# Nanobody recognition of a ribose-phosphate pyrophosphokinase domain

The target was a ribose-phosphate pyrophosphokinase N-terminal domain-containing protein from the FCB group of bacteria.

Target sequence: MPELKLFAGRSNPRLAERIAKLVGQRLGECQIRNFSDGEIWVKYAENIRGSDVFIIQSTNPPADNLMELLIMVDAARRASARRVTAVIP

Starting nanobody: QVQLVESGGGVVQTGDSLMLSCTVSGHSISTAVAGWFRQTPRKQREFVAAIDSSGDIIIYGNSVKGRFTVSRDNAKNMVYLRMNSLKPEDTAVYFCAVAIPRSSTSLSYRAHIYWGQGTQVTVSS

Structure prediction before any mutation:
């Protein structure tokens, strides 16, 4: 059975922790940084290859929250996650 | 230089359809995630629709779900937004955005986000 991995973006960390507790999972380690010129950097600090990855991100304004979610999804796919699911509360 | 130019905006009536286009120059979008956003003068920019690089993952804002369709044509380097059943509350400046990867490894992913200048859509009652 593929391992379930749960991650959160930066939009609402308290809500993400509450969701993790309700489903009985810890949030995985993911580093997110903004750089100049509109760059965003995402690093999954855990091996997510072959895992079912869920990404929690509230997408309320500002628009950067949604762009961060999309980048996290794409980063997980490039890291060979088996499945990537966006959880938009 | 990467540039995004939206087109297809205009003034229409309630219930009409419009198609917005986003032409990207200076870089291929074949590896990019893309999205559409909209803004009115008194509000922050609102998410409308997004599509990943393969077209497999598509996300819509709740206010437009079922009425709007995002799509992409990687060969033409374009992103589209088909807007059906337009309402006065859809009146806004519509922006496209792409996140283009600059580097990626098995552990990290860096992307640069580019925004267009926007195109006005006005829906009359």
């Amino acid at each position: 059975m593929p391992e379930l991995k749960l991650f959160a973006g930066r939009s609402n960390p308290r809500l993400a922790e509450r969701i993790a507790k309700l489903v009985g999972q810890r949030l995985g380690e993911c580093q997110i940084r903004n750089f100049s010129d509109g760059e965003i950097w995402v690093k999954y600090a855990e091996n997510i290859r072959g895992s079912d990855v869920f990404i929690i991100q509230s997408t309320n304004p500002p628009a950067d929250n949604l762009m961060e979610l999309l980048i996290m999804v794409d980063a997980a796919r490039r890291a060979s996650a088996r499945r990537v699911t966006a959880v938009i509360p | 230089q990467v540039q995004l130019v939206e087109s297809g905006g205009g003034v229409v009536q309630t219930g009409d359809s419009l198609m917005l286009s986003c032409t990207v120059s200076g870089h291929s979008i074949s590896t990019a995630v893309a999205g559409w956003f909209r803004q009115t003068p008194r509000k922050q920019r609102e998410f409308v629709a997004a599509i990943d690089s393969s077209g497999d993952i598509i996300i819509y804002g709740n206010s437009v779900k079922g009425r709007f369709t995002v799509s992409r044509d990687n060969a033409k380097n374009m992103v589209y937004l088909r807007m059906n059943s337009l309402k006065p509350e859809d009146t806004a400046v519509y922006f496209c955005a792409v996140a283009i990867p600059r580097s990626s490894t098995s552990l990290s992913y860096r992307a640069h986000i580019y925004w267009g200048q926007g195109t006005q859509v006005t829906v009359s009652s």

The site comprised a target helix running from Ala63 to Ala79 and a neighboring strand from Glu39 to Tyr44. The nanobody's CDR3 paired with the strand, while CDR1, CDR2 and part of the framework covered the helix. All structures and outcomes here were predicted by a model, and real binding may differ.

Numbering is sequential along each chain, with no antibody scheme applied. Target residues are identified as such; all others belong to the nanobody. Each step was made on the baseline, the best design up to that point, and its mutations were discarded unless they produced a new baseline.

## 1. S54L/A111Y

In CDR2, Ser54 hydrogen-bonded to target Arg77. In CDR3, Ala111 made only a backbone hydrogen bond to target Ile40.

The calculation strongly favored the pair, which became the baseline. Leu54 lay against target Arg77. Tyr111 kept the backbone bond, packed against the target's Ile40, Ile71, Asp74 and Ala75, and hydrogen-bonded to that aspartate and the alanine's backbone. The ring probably filled space between strand and helix, although Leu54 may have shared in the gain.

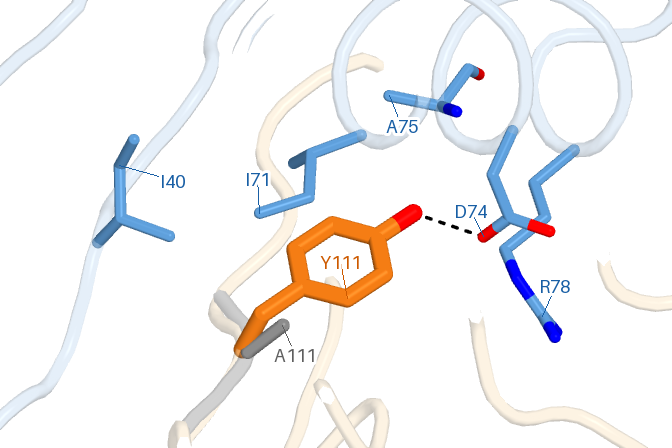
A111Y is shown with target Ile40, Ile71, Asp74 and Ala75, the old side chain in gray, the new in orange and the target in blue. In every panel, a dashed line is a polar contact in that particular model; the text follows the consensus of the predictions, so the two can differ.

## 2. D56E/I113F

Asp56 in CDR2 formed a salt bridge with target Arg77, and Ile113 in CDR3 made a backbone hydrogen bond to target Gly38.

Computed binding was essentially unchanged. Glu56 preserved the salt bridge. Phe113 lost the backbone bond but packed against target Ile40, Met67 and Ile71, perhaps an even exchange.

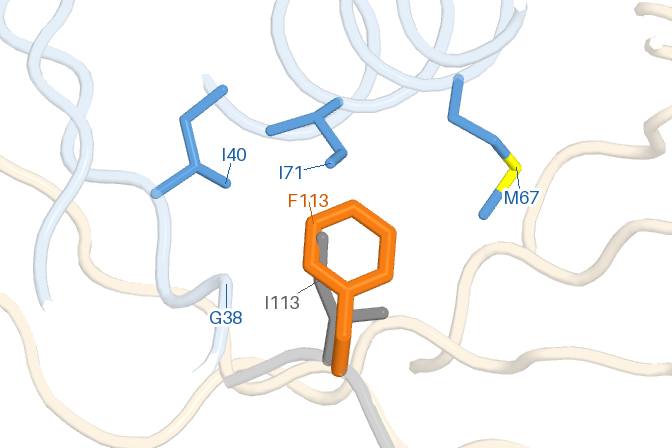
I113F is shown with target Gly38, Ile40, Met67 and Ile71.

## 3. I51L/A97V/Y111M

Ile51 in CDR2 and Ala97 in CDR3 only grazed target Leu70 and Met67, respectively. Tyr111 spanned the target's strand and helix.

This variant came out far behind in the prediction. Leu51 made no stable contact, and Val97 packed on target Met67. Met111 retained the backbone bond and touched target Ile71, but lacked the tyrosine's wider packing and side-chain hydrogen bonds, the likeliest cost. Asp52 also sat near the like charge of target Asp74.

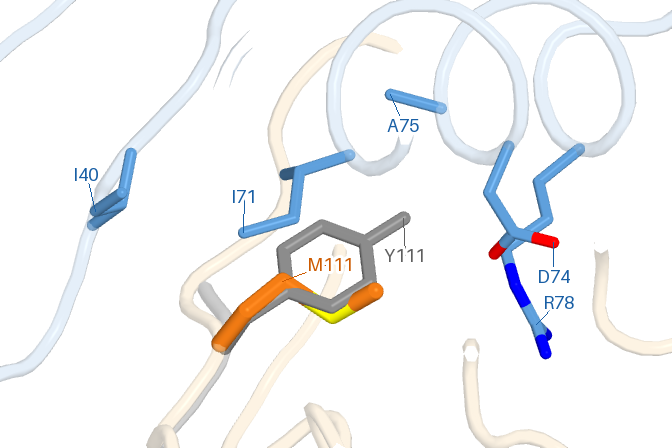
Y111M is shown with target Ile40, Ile71, Asp74 and Ala75.

## 4. D52I/I59V/S108R

In CDR2, Asp52 formed a salt bridge with target Arg77, and Ile59 touched target Leu69, Leu70 and Ile88. Ser108 in CDR3 hydrogen-bonded to target Trp41 and lay against target Lys43.

By the model, the variant was less likely to bind. Ile52 traded the salt bridge for packing on target Leu70 and Val73, and Arg108 rested on target Trp41 and Lys43. Val59 reached only target Leu70. Thinner hydrophobic coverage, or a positive charge beside the lysine, may have been responsible.

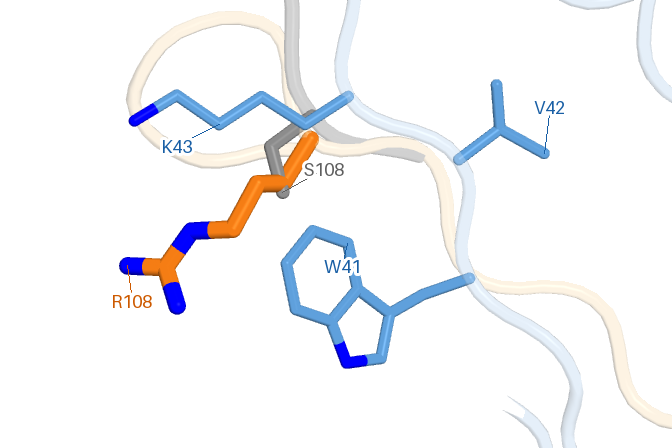
S108R is shown with target Trp41, Val42 and Lys43.

## 5. Y109L/R110N/Y111H

In CDR3, Tyr109 packed against target Ala75, Arg78 and Ala79 at the helix end. Arg110 formed a salt bridge with target Glu39, and Tyr111 lay between strand and helix.

Computed binding went down sharply. The backbone pairing survived, but Leu109 no longer reached target Ala79, and Asn110 offered a neutral hydrogen bond in place of the salt bridge. His111 still bonded to target Asp74 but missed target Ala75. Strand pairing apparently needed support from the side chains.

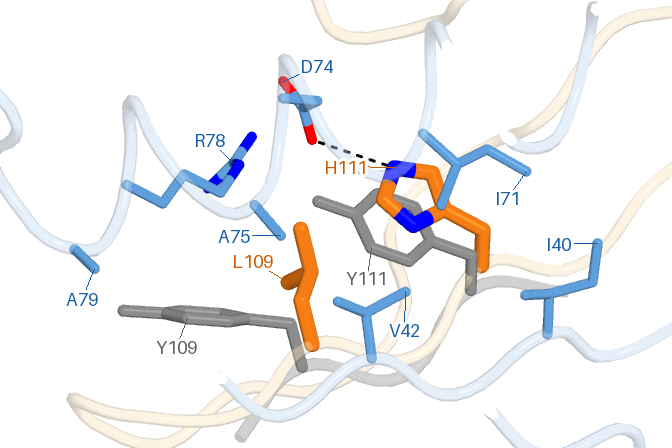
Y111H and Y109L are shown with target Ile40, Val42, Asp74, Ala75 and Arg78.

## 6. D56S/Y111D

Asp56 was paired with target Arg77, while Tyr111 packed along the helix and hydrogen-bonded to target Asp74.

The result was far inferior by the score. Ser56 kept a hydrogen bond to target Arg77, and Asp111 gained a salt bridge with target Arg78. That new ion pair probably could not repay the loss of the ring's packing and the salt bridge at position 56.

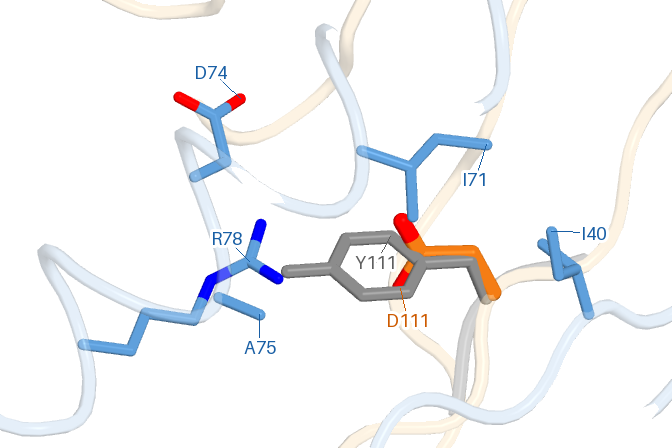
Y111D is shown with target Ile71, Asp74, Ala75 and Arg78.

## 7. A99K/P101D/R110K

In CDR3, Ala99 touched target Ile71, Pro101 touched target Arg78, and Arg110 formed its salt bridge with target Glu39.

The calculation heavily disfavored the combination. The model found no reliable binding arrangement, so new contacts could not be assigned. Placing a charged lysine against the nonpolar target Ile71 was one plausible cause.

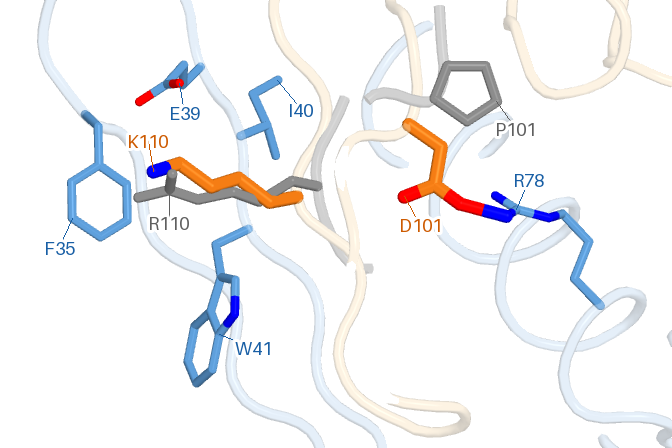
R110K and P101D are shown with target Phe35, Glu39, Trp41 and Arg78.

## 8. P101I

Pro101 rested against target Arg78.

Computed binding went up, and the mutation joined the baseline. Ile101 packed on the same arginine, and Ile113 gained contact with target Ile71. Isoleucine may have suited the nonpolar stem of the arginine better, or removing proline may have let the loop settle.

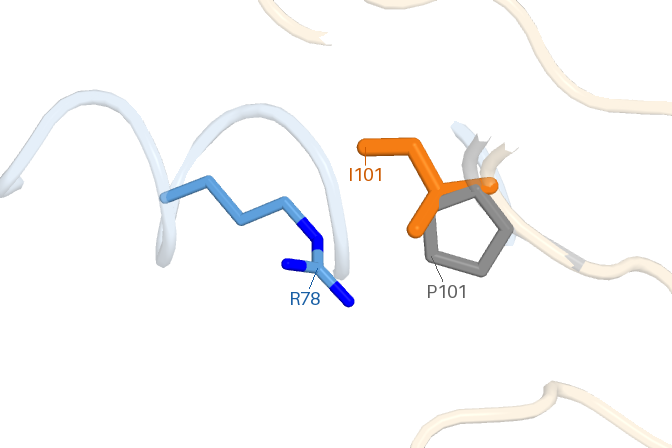
P101I is shown with target Arg78.

## 9. A99L/I113L

Ala99 and Ile113 both touched target Ile71, and Ile113 also made its backbone bond to target Gly38.

The pair came out behind in the prediction. Leu99 packed against target Met67 and Ile71, while Leu113 touched only target Met67 and lost the backbone bond. Val33, Phe47 and Ile57 each lost a helix contact as others formed, suggesting that added bulk at position 99 shifted the fit.

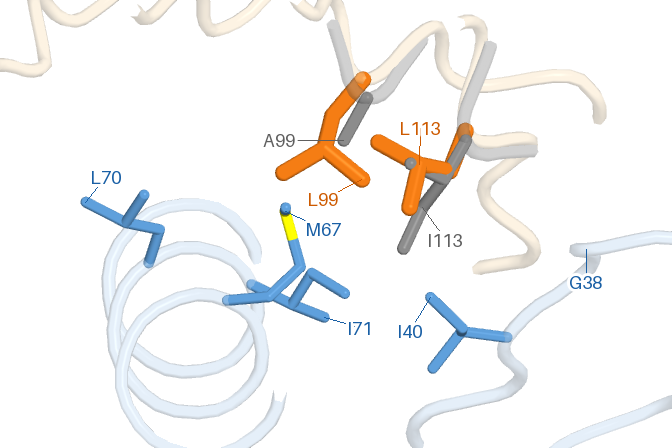
A99L and I113L are shown with target Gly38, Met67 and Ile71.

## 10. I101L/Y111S

Ile101 lay on target Arg78, and Tyr111 covered target Ile71, Asp74 and Ala75.

The model rated this variant much less likely to bind. Ser111 kept only the backbone bond and contact with target Ile71. Leu101 spread over target Ile71, Asp74, Ala75 and Arg78, but a neighbor covering the same residues seemingly could not replace the tyrosine's ring and hydroxyl.

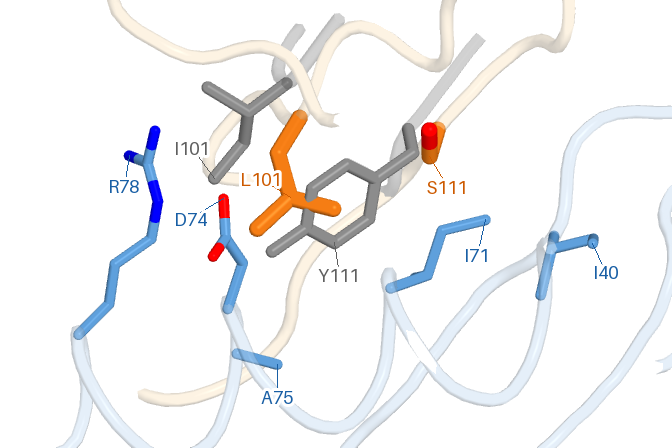
Y111S and I101L are shown with target Ile40, Ile71, Asp74, Ala75 and Arg78.

## 11. L107G/S108G/H112K

In CDR3, Leu107 brushed the target strand, and Ser108 hydrogen-bonded to target Trp41. His112 touched target Asp37 and Glu39 and bonded to the aspartate's backbone.

The score hardly distinguished this variant from the baseline. The glycines made little contact, Lys112 touched only target Glu39, and Ser106 gained a backbone bond to target Lys43. The replaced side chains appeared to contribute little.

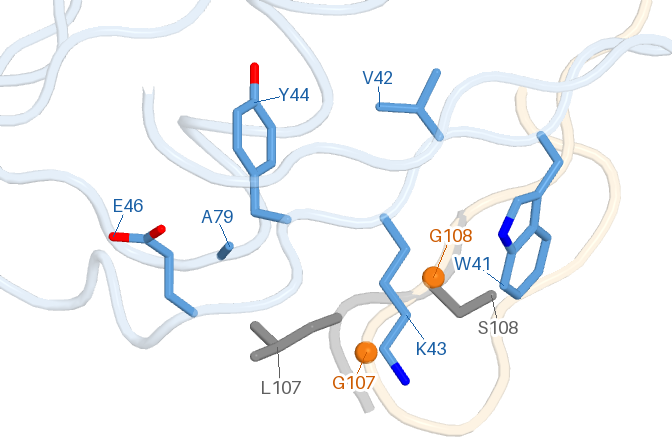
S108G and L107G are shown with target Trp41, Val42, Lys43 and Tyr44.

## 12. I59A/A99D/R110K

Ile59 covered target Leu66, Leu69, Leu70 and Ile88, and Ala99 touched target Ile71. Arg110 lay on target Phe35 and paired with target Glu39.

Computed binding fell steeply. Ala59 reached only target Leu66, Asp99 put a charge against target Ile71, and Lys110 touched target Glu39 without a salt bridge. Any of these could have contributed.

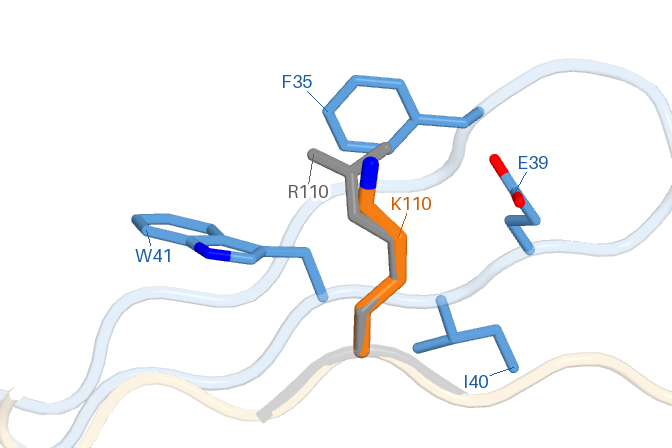
R110K is shown with target Phe35, Glu39 and Trp41.

## 13. D52S/L107N/Y109F

Asp52 touched target Leu70 and paired with target Arg77. Leu107 barely met the strand. Tyr109 packed on the helix end and hydrogen-bonded to the backbone of target Arg78 and Ala79.

The calculation favored this set, and it became the baseline. Asn107 packed on target Lys43 and hydrogen-bonded to the backbone of target Tyr44, while Phe109 kept the ring's packing without the hydroxyl. Ser52 gave up the salt bridge, but neighboring Ser53 gained a hydrogen bond to target Asp74. Better strand pairing or less negative charge near that aspartate might explain the gain, though neither was tested alone.

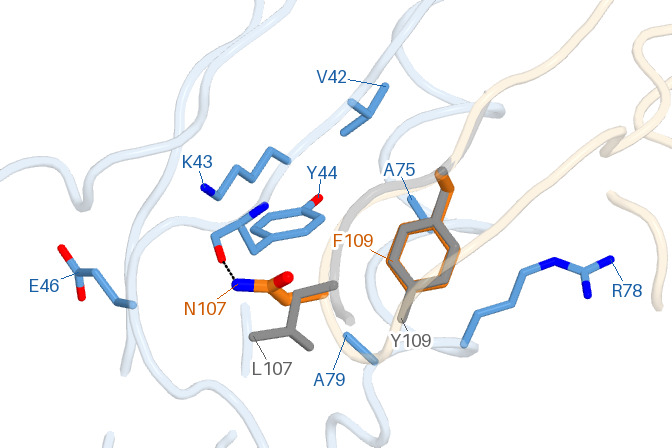
Y109F and L107N are shown with target Lys43, Tyr44, Ala75, Arg78 and Ala79.

## 14. I59P

Ile59 sat on the hydrophobic patch formed by target Leu66, Leu69, Leu70 and Ile88.

The mutant was inferior by the score. Pro59 retained only target Leu70. As with valine and alanine, a shorter side chain left much of the patch uncovered, the probable cause. Proline may also have strained the backbone.

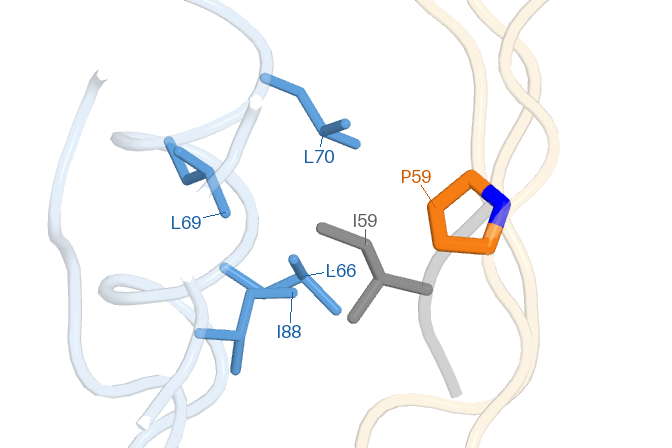
I59P is shown with target Leu66, Leu69, Leu70 and Ile88.

## 15. I57Y/I113P

Ile57 in CDR2 packed against target Leu70 and Val73, and Ile113 made its backbone bond to target Gly38.

In the prediction, the pair finished far behind. Tyr57 left the helix for target Val84. Pro113, which has no backbone NH, touched target Met67 and lost the bond. Since that loss was tolerated in step 2, disturbed helix packing or proline's rigidity seemed the likelier cause.

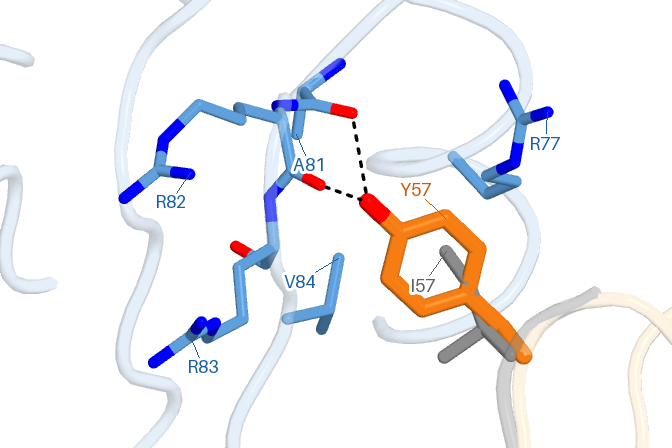
I57Y is shown with target Arg77, Ala81 and Val84, the old binder superimposed on the new pose.

## 16. I101F/N107G/F109Y

Ile101 touched target Arg78, Asn107 bonded to target Tyr44, and Phe109 lay on the helix end.

The variant was about as likely to bind as the baseline, by the model. Phe101 and Tyr109 preserved the packing at their positions. Gly107 lost the asparagine's bonds, perhaps offset by a new backbone bond from Ser106 to target Lys43.

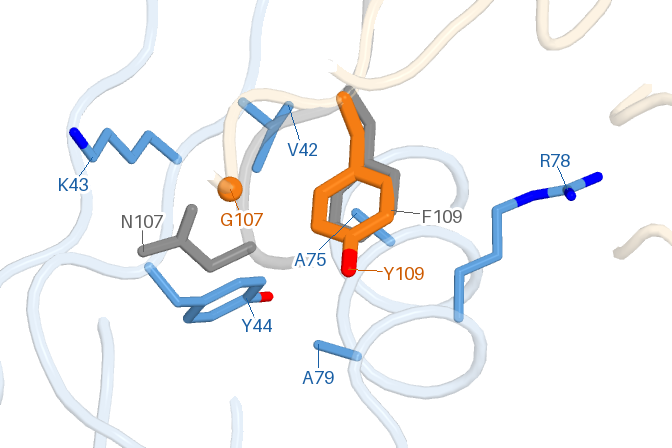
F109Y and N107G are shown with target Lys43, Tyr44, Ala75 and Arg78.

## 17. T31H/G35D/S53P

In CDR1, Thr31 made a backbone hydrogen bond to target Arg78, and Gly35 grazed target Met67. Ser53 in CDR2 bonded to target Asp74.

The calculation showed no clear preference. His31 kept the bond, which needed no particular side chain. Asp35 touched target Met67, and Pro53 lost the bond to target Asp74. The contacts did not explain why these last two changes were tolerated.

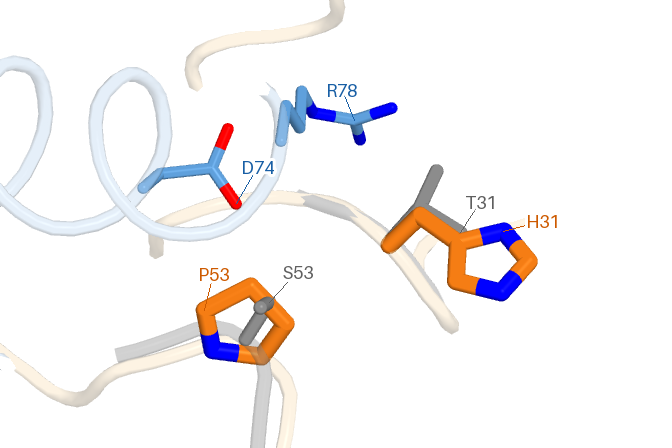
T31H and S53P are shown with target Asp74 and Arg78.

## 18. S53I

The hydroxyl of Ser53 hydrogen-bonded to target Asp74.

Computed binding held level. Ile53 packed against the aspartate instead, suggesting, as proline had, that this hydrogen bond was dispensable.

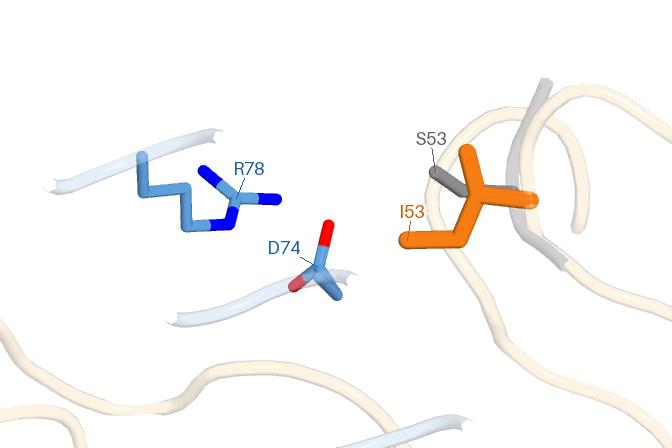
S53I is shown with target Asp74 and Arg78.

## 19. H112K

His112 bonded to the backbone of target Asp37 and touched both that residue and target Glu39.

The mutant came out even in the prediction. Lys112 touched target Glu39 without forming a salt bridge, and Ile113 lost its bond to target Gly38. The hydrogen bonds at this edge of the site therefore seemed to matter little.

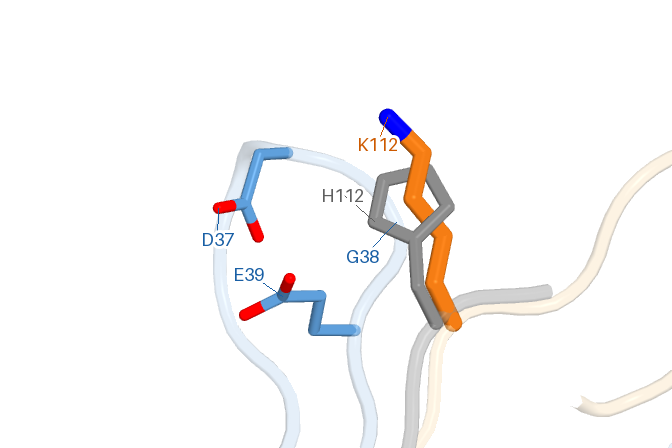
H112K is shown with target Asp37, Gly38 and Glu39.

## The resulting design

The best design came from step 13 and carried D52S/S54L/P101I/L107N/Y109F/A111Y. It was far ahead of the starting nanobody in the prediction, with a confidently modelled interface.

Final sequence: QVQLVESGGGVVQTGDSLMLSCTVSGHSISTAVAGWFRQTPRKQREFVAAISSLGDIIIYGNSVKGRFTVSRDNAKNMVYLRMNSLKPEDTAVYFCAVAIIRSSTSNSFRYHIYWGQGTQVTVSS

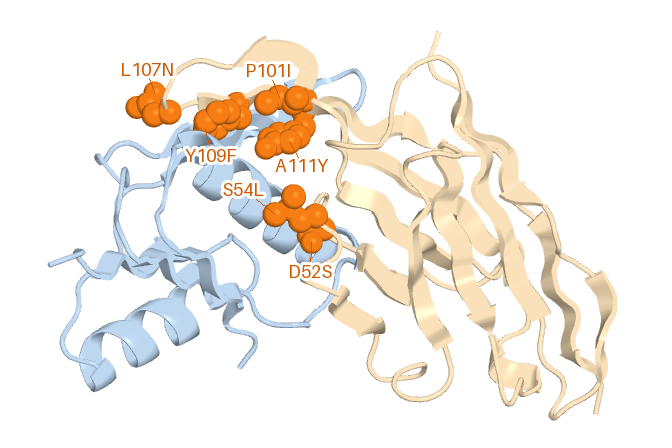
The final complex is shown with the target in pale blue, the binder in pale orange and side chains that differ from the start as orange spheres.

## What the target wanted

The predictions favored a CDR3 that paired with the backbone of target Ile40 and Val42 while placing aromatic rings against the helix. Tyrosine at 111 appeared central, combining packing with hydrogen bonds to target Asp74 and Ala75. Every variant that replaced it fared much worse, although each carried other mutations. Position 109 accepted phenylalanine or tyrosine. Between the rings, arginine at 110 supplied a salt bridge to target Glu39 that lysine and asparagine were not seen to form.

Along the helix, the model preferred hydrophobic side chains of suitable size: isoleucine at 59 on the leucine-rich patch, isoleucine over proline at 101 and, on evidence from combined mutations, isoleucine at 57 and alanine at 99. The best design met target Arg77 with Leu54 and an acid at 56, leaving position 52 small and neutral. Positions 53 and 112 tolerated substitution, as 31, 107 and 108 did in some combinations.

The predictions argued against losing the rings at 109 and 111, shortening residue 59, adding bulk or charge at 99, and placing proline at 113.